Mutating a nanobody against a Pisolithus ricin B lectin domain

The target was a ricin B lectin domain-containing protein from the fungus Pisolithus, and the sequence used may represent one domain of it.

Target sequence: MAITPGKYRIATALNRERSIGVDPRTNDAHKRVIVVPEDFPIQASLWRVDSTEADGVYLLSVLGADAVDTDAKVFANYGVDSQKWRIGTNSHPDGYFIRRVDNNLTWFLPETTDFTQVELKEHQIGIGKNFLFHFEPLVGDE

The site consisted mostly of target loops, namely P24 and T26 to A29, L63 and G64, and Y78 to S82, with K31, R48, L59 and D66 contributed by strands. The binder was a 114-residue nanobody, numbered here sequentially and not by an antibody scheme.

Starting design: QVQLQESGGGLVQAGGSLRLSCAASGSVLSNNPVGWYRQAPGKQREFVAISIDTYTLYAGSVKGRFTISRDNAKNTVYLQMNSLEPEDTAVYYCNVKYNKRLYWGQGTQVTVSA

The predicted pose of the binder on its target:
């Protein structure tokens, strides 16, 4: 199922109440993409999904910073051009995978504790919810 | 096609102040991240300040001394630099992320003498 470009809350399939985003309080321009505490401002987990020329390939940003990976961890970075991500379901009922376009490294969340950073791991047989995310459209934002 | 032009650099004594300006072509600043970065000789380019909507972010080494601001009507972003130190000596660049690409200015030299 294709994602319509726009604004989204991204939640982990491990617990749909837990949002993915950044910590806006830190002084770095290369922010960790993490499970955000429930009391953080909405902007900390307000994602923008943009289309590319290729079906199923998107750009992701939060708080104006683009999602990128470094050393098998996901960051949001202000100082780089946007990185492409393959996003799809492969008919999985529990959400979307988010994967690099050039290999099988896929967003992976090891646990739902606040501040846990999203990692990249090779997608393994028997897809677990650690690899899956829900994209919830934000209503009223334009 | 976005063009950015920095101005306001120069030589200043330690403890002094400078205000850098970055003029953008067209209405590219609204709702887009804008920032100031700097590169000292022999060092990698480092972030100084970033502004997106009402959110501002400063490098720890400049927090409390530098202030980023913007005037969207004039398509200009500013960096007010106070209490300058010799370690602030660098070429300062502005940037904007517009249509998912970063555009950089050509840079303006700031030199802080002891």
């Amino acid at each position: 199922m294709a994602i319509t470009p726009g604004k989204y809350r991204i939640a982990t399939a491990l617990n749909r109440e837990r949002s993915i985003g950044v910590d806006p309080r830190t002084n770095d321009a290369h922010k960790r993409v993490i499970v955000v505490p429930e009391d953080f401002p909405i902007q900390a987990s307000l994602w923008r999904v943009d289309s590319t020329e290729a079906d199923g390939v998107y750009l992701l940003s939060v708080l104006g910073a683009d999602a990128v990976d470094t050393d098998a961890k996901v960051f949001a970075n202000y100082g780089v051009d946007s990185q492409k991500w393959r996003i799809g379901t492969n008919s999985h009922p529990d959400g979307y995978f988010i994967r690099r376009v050039d290999n099988n490294l896929t967003w992976f969340l090891p646990e739902t504790t606040d501040f846990t950073q999203v990692e990249l791991k090779e997608h393994q047989i028997g897809i677990g919810k650690n690899f899956l995310f829900h994209f919830e459209p934000l209503v009223g934002d334009e | 096609q976005v063009q950015l032009q920095e101005s306001g650099g120069g030589l200043v004594q330690a403890g002094g102040s400078l205000r850098l300006s970055c003029a953008a072509s067209g209405s590219v600043l609204s709702n887009n991240p804008v920032g100031w970065y700097r590169q000292a000789p022999g060092k990698q380019r480092e972030f100084v300040a970033i502004s997106i909507d009402t959110y501002t972010l400063y490098a720890g080494s400049v927090k409390g001394r530098f202030t980023i601001s913007r005037d969207n009507a004039k398509n200009t972003v500013y960096l007010q630099m106070n209490s300058l130190e010799p370690e602030d000596t660098a070429v300062y660049y502005c940037n904007v992320k517009y249509n998912k690409r970063l555009y950089w200015g050509q840079g303006t030299q700031v030199t802080v003498s002891a």

Every structure, gain, loss and tie described here was estimated by computation, and none was measured. Each candidate was built from and compared with the working design, meaning the best one so far.

The first candidate changed I to W at position 50, in CDR2, and came out far behind in the prediction. The isoleucine had packed against the target's Y78. With tryptophan the complex could not be modelled reliably, perhaps because the double ring was too bulky for that space.

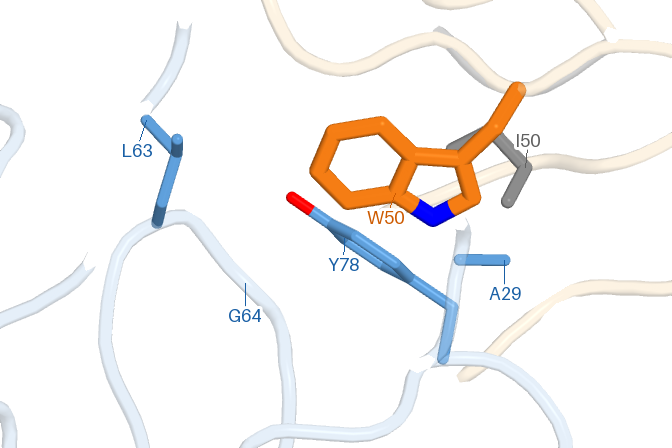
I to W at position 50, laid onto the earlier pose near target L63 and Y78, with the old side chain gray, the new one orange and target residues blue. Throughout, dashed lines are the polar contacts of just the one model drawn; only those that persist from model to model count as bonds in the text.

Changing Y to W at position 55 in CDR2, along with L to K at position 102 in CDR3, also put the design far behind. Y55 had rested against the target's P24 and L63 and hydrogen-bonded to K31 and the P24 backbone. L102 had lain against target G79 and V80, with a backbone hydrogen bond to D81. Tryptophan lacks the hydroxyl and lysine brings charge to a nonpolar contact, so either could have explained why no dependable binding mode emerged.

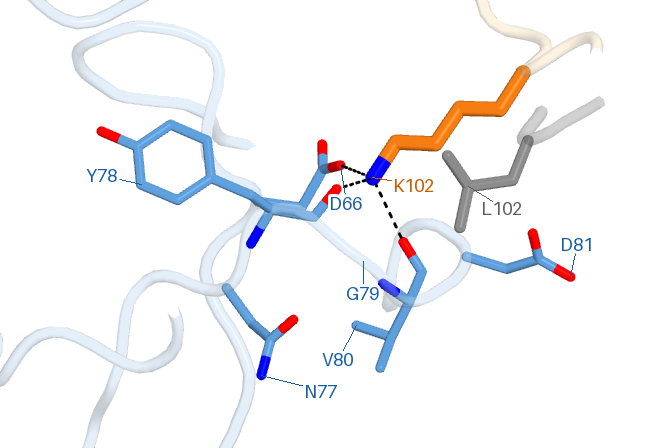
L to K at position 102, with target G79, V80 and D81.

A candidate with D to E at position 53, in CDR2, came out behind. Neither residue made steady contact with the target. Elsewhere, the binder's K100 lost its salt bridge to target D50 and gained a hydrogen bond to the target's S51 backbone, while binder I52 settled against target Y78. These indirect changes did not clearly explain the loss.

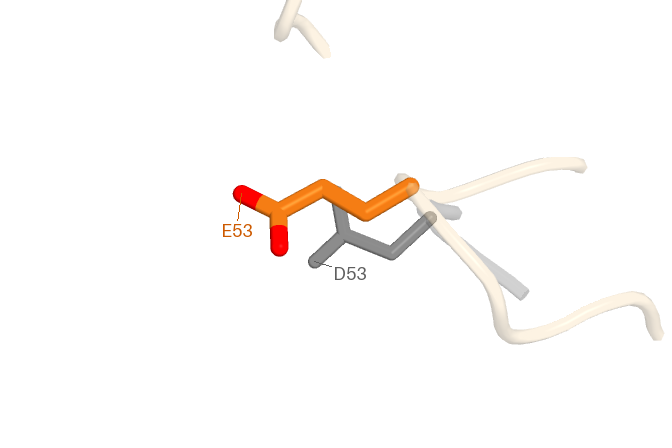
D to E at position 53, with no target residue close enough to be drawn.

The pairing of Y to F at position 55 with K to N at position 97, in CDR3, fell far behind. Phenylalanine kept the ring but removed the hydroxyl available for hydrogen bonding. K97 had formed a salt bridge with the target's D66 and a hydrogen bond to the V80 backbone, and the shorter, neutral asparagine could not supply that charge. The predicted placement became uncertain, and the two effects could not be separated.

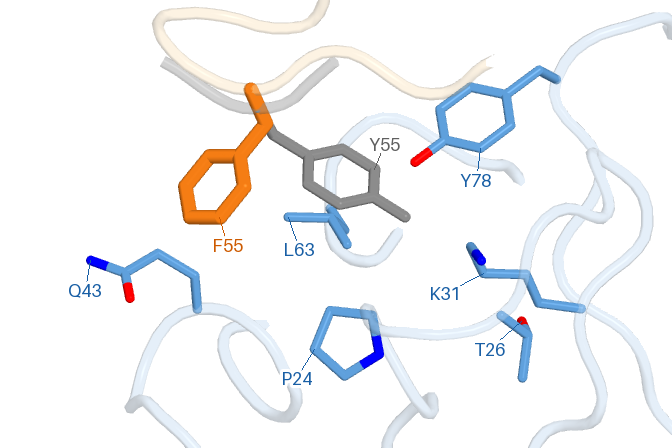
Y to F at position 55, laid onto the earlier pose near target P24, K31 and L63.

Next came Y to N at position 55 and L to I at position 57, both in CDR2, which together ended far behind. Asparagine can hydrogen-bond but lacks tyrosine's reach and broad packing face. L57 had packed against the target's N27, and isoleucine moved its branch closer to the backbone. Either change might have spoiled the fit, and no reliable complex was obtained.

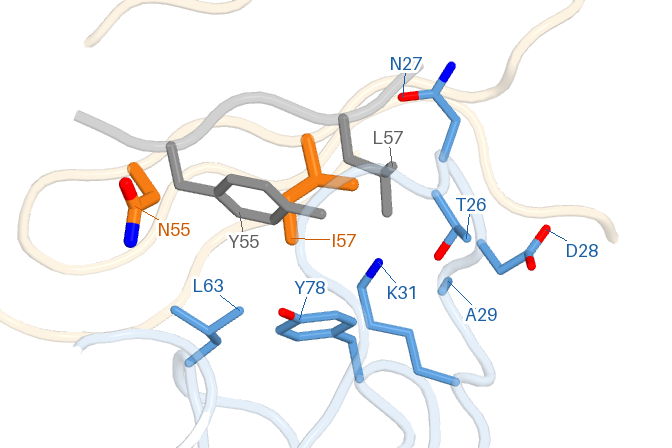
Y to N at position 55 and L to I at position 57, with target N27, K31 and L63.

With L to Y at position 57 and L to F at position 102, the prediction again placed the candidate far behind. Aromatic rings replaced the leucines that had met target N27 on one side and G79 and V80 on the other. Crowding was plausible at either spot, though the model was too uncertain to show it.

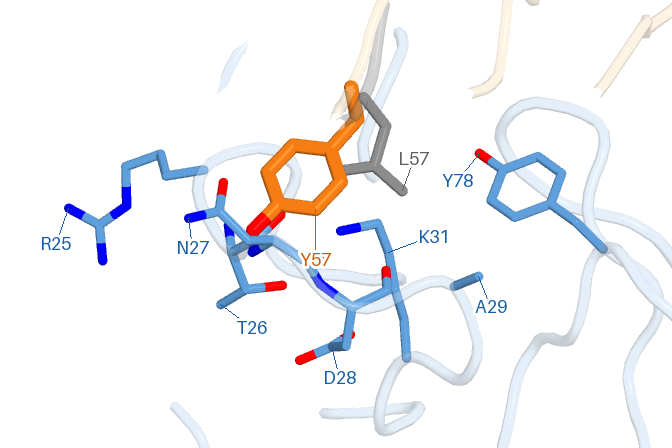
L to Y at position 57, laid onto the earlier pose near target N27, A29 and Y78.

On its own, L to Y at position 57 came out far behind too, again without a trustworthy placement. Swapping the leucine beside target N27 for tyrosine was therefore enough for a large loss, which left the effect of phenylalanine at 102 unresolved.

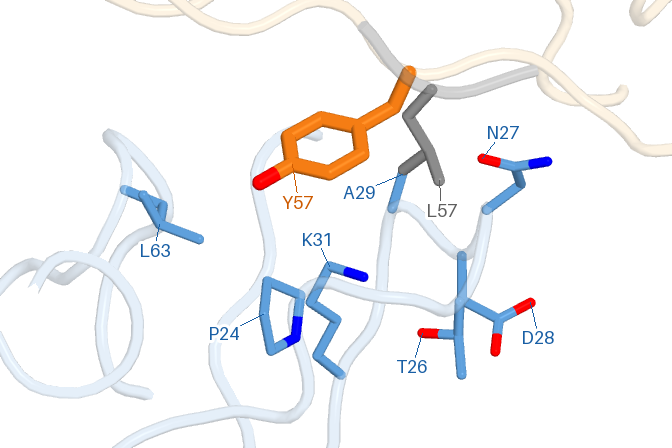
L to Y at position 57, with target P24, N27 and K31.

Combining A to Y at position 59, in CDR2, with L to F at position 102 left the design far behind. The alanine had only grazed the target's N27, so tyrosine added considerable bulk near that loop, while phenylalanine enlarged the residue facing target G79 and V80. The binder had no well-defined position, and neither mutation could be singled out.

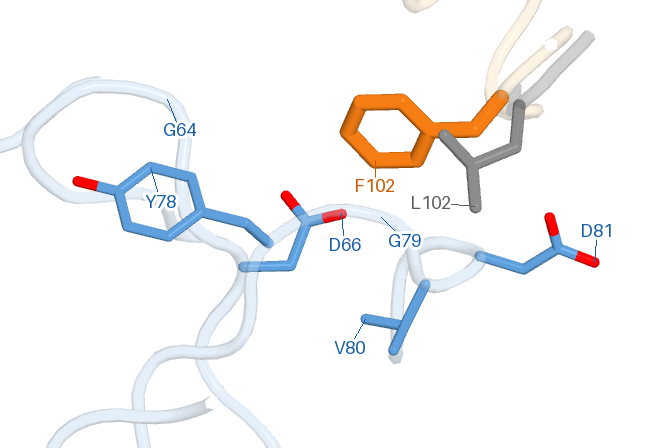
L to F at position 102, with target G79, V80 and D81.

L to V at position 57 likewise came out far behind, with no dependable model of the complex. Valine is nonpolar but shorter, and may not have reached target N27 as leucine did. Since a smaller and a larger residue had each lost, the position seemed to need a particular shape.

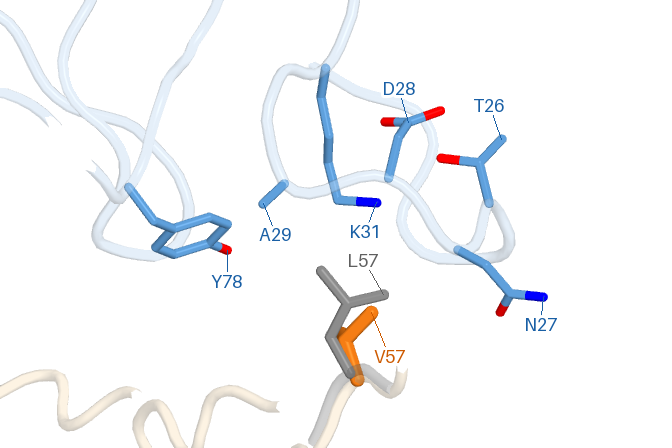
L to V at position 57, laid onto the earlier pose near target N27, A29 and Y78.

Changing K to G at position 100, in CDR3, came out ahead in the prediction. The lysine had packed against the target's D50 and L59, with a salt bridge to D50 and a hydrogen bond to S61. Glycine gave all that up but kept the backbone hydrogen bond to target S82 and added a backbone-to-backbone bond with the same residue. Binder I52 also came to rest on target L63. Glycine's flexibility may have let the loop approach S82 more comfortably, outweighing the lost charge pair. The mutation joined the working design.

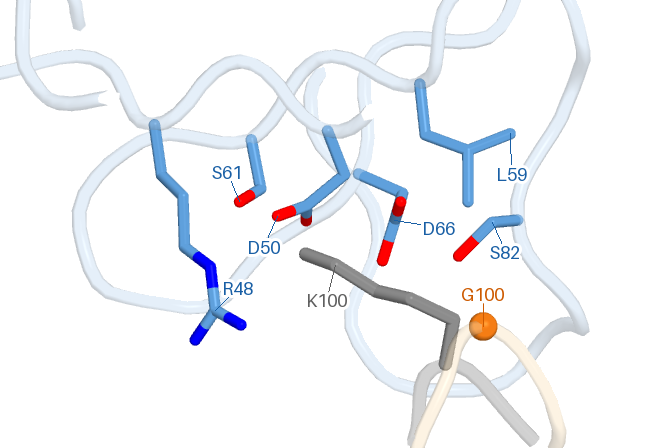
K to G at position 100, with target D50, L59, S61 and S82.

Against this new working design, L to F at position 57 finished far behind. The leucine now nestled among the target's N27, A29 and Y78. Phenylalanine gave no reliable placement, suggesting that a flat ring fitted there poorly even without a hydroxyl.

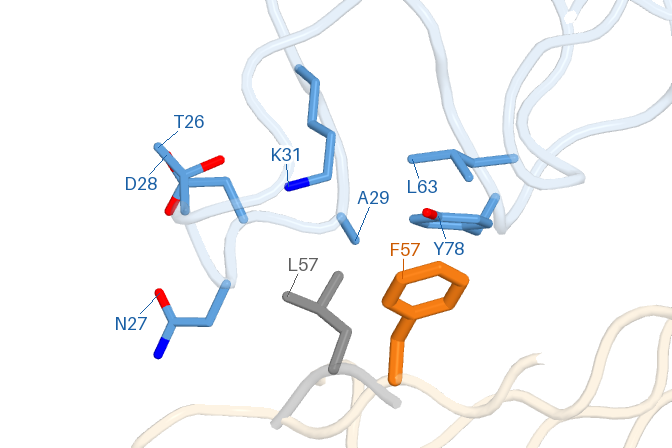
L to F at position 57, with target N27, A29 and Y78.

The candidate carrying L to H at position 57 was also far behind. Histidine kept contact with target N27 and Y78, left A29, packed against K31, and hydrogen-bonded to K31 and the T26 backbone. The binder's framework residues Y37 and F47 gained contacts with target G79 and Y78, respectively. However, binder Y55 lost both its packing and its hydrogen bond at target P24, so the new bonds may have come at the expense of a better fit next door.

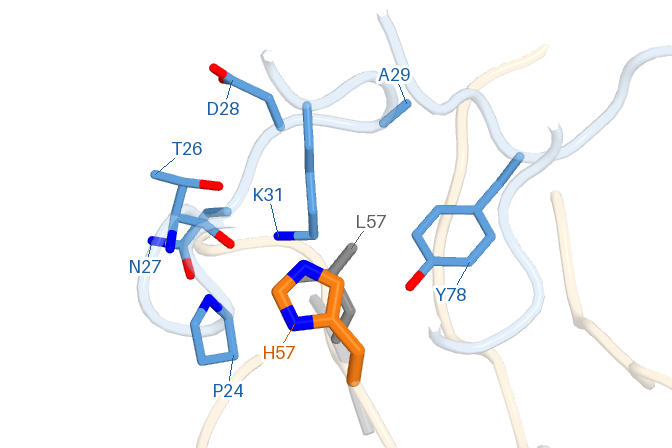
L to H at position 57, with target P24, T26, N27 and K31.

Replacing L with R at position 57 came out far behind as well. Arginine also reached the target's T26 backbone and packed against N27, K31 and Y78, but set its positive charge close to that of K31. Binder Y55 stopped packing on target P24, and binder K97 on target D66. Repulsion may have added to the shape mismatch suspected for the other replacements.

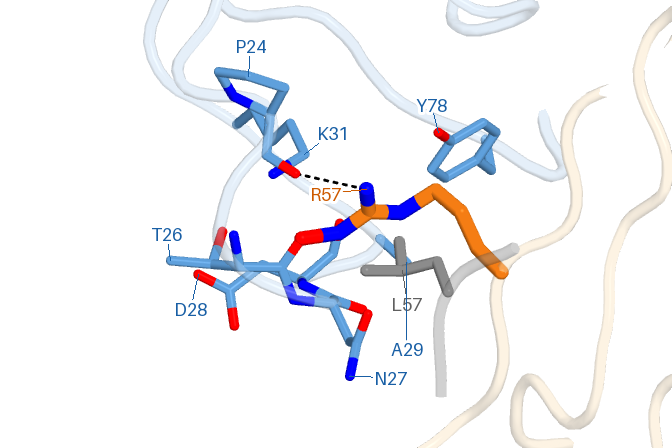
L to R at position 57, with target T26, N27 and K31.

When L to Y at position 57 was combined with R to E at position 101, in CDR3, the candidate landed far behind. R101 had only brushed target D81, and glutamate, which shares that residue's charge, made no steady contact. The binder shifted, and its Y57 packed against target N27, K31, L63 and Y78, hydrogen-bonding to the P24 backbone while Y55 lost that bond. Framework Y37 and R45 gained contacts around target V80, but binder P33 and K97 lost their packing on target G64 and D66. Given the earlier loss with Y57 alone, the glutamate's share was unclear.

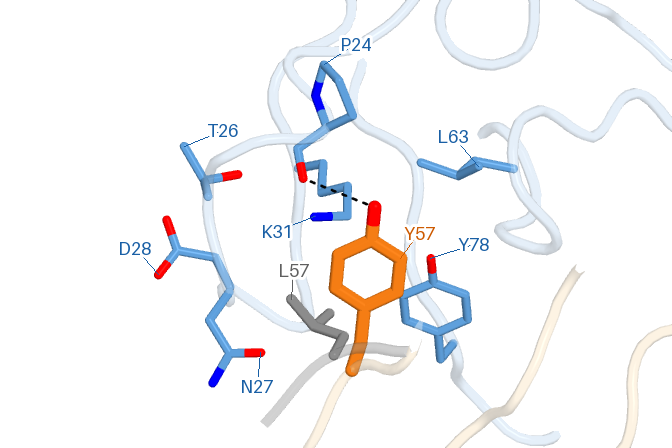
L to Y at position 57, with target P24, N27, K31, L63 and Y78.

Two CDR1 mutations, S to I at position 30 and P to T at position 33, together came out ahead. Position 30 had no steady target contact before or after. P33 had simply packed against target G64, whereas threonine kept that contact, hydrogen-bonded to the G64 backbone and also touched Y78. Binder Y37 gained a hydrogen bond to the target's G79 backbone, and K97 traded packing on D66 for packing on D81 while keeping its salt bridge. Unlike proline, threonine can donate hydrogen bonds, which offered a plausible explanation, but neither mutation was tested alone. Both were carried forward.

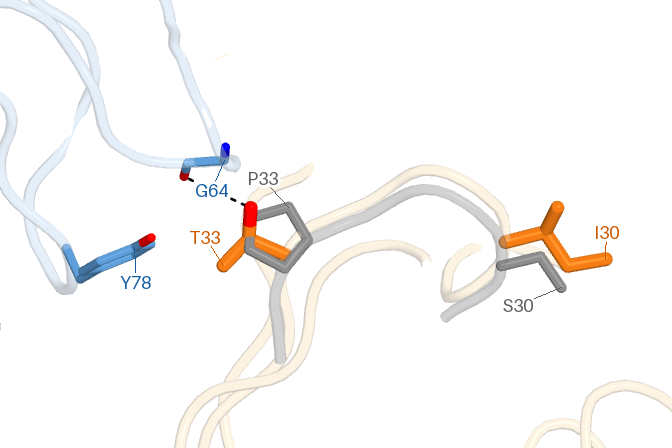
S to I at position 30 and P to T at position 33, with target G64 and Y78.

The best design overall thus carried I30, T33 and G100. It came out far ahead of the start in the prediction, with a confidently modelled interface.

Final design: QVQLQESGGGLVQAGGSLRLSCAASGSVLINNTVGWYRQAPGKQREFVAISIDTYTLYAGSVKGRFTISRDNAKNTVYLQMNSLEPEDTAVYYCNVKYNGRLYWGQGTQVTVSA

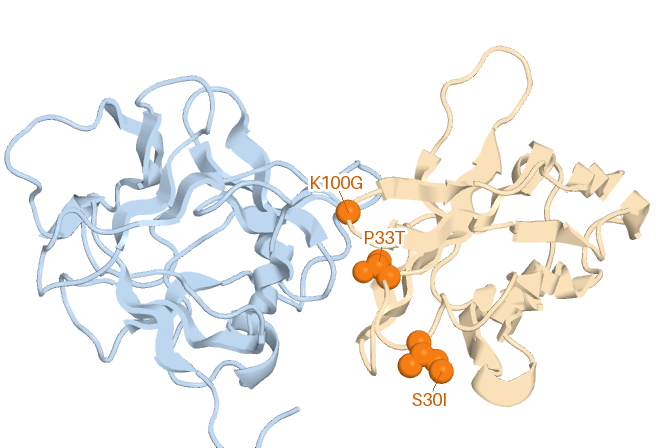
The whole final complex, with the target pale blue, the binder pale orange and side chains that differ from the start as orange spheres.

For this target, the predictions favored snug nonpolar packing combined with hydrogen bonds to loop backbones. In CDR2, that meant isoleucine at 50 against target Y78, isoleucine at 52 against L63 and G64, tyrosine at 55 bonded to P24 and K31, and leucine at 57 against N27 and Y78. In CDR3, it meant a positive lysine at 97 for target D66, a flexible glycine at 100 beside S82, and leucine at 102 over G79 and V80. The support for keeping 55, 97 and 102 came only from their contacts and from paired mutations. A small polar threonine at 33, tested only with I30, suited target G64, while binder N31, Y37 and F47 completed the interface at target R48, G79 and A29.

The predictions argued against tryptophan at 50, glutamate at 53 and every replacement tried at 57, whether smaller, aromatic or charged. They also warned against judging a mutation by its new bonds alone, since histidine at 57 added hydrogen bonds and fell far behind, while glycine at 100 gave up a salt bridge and came out ahead.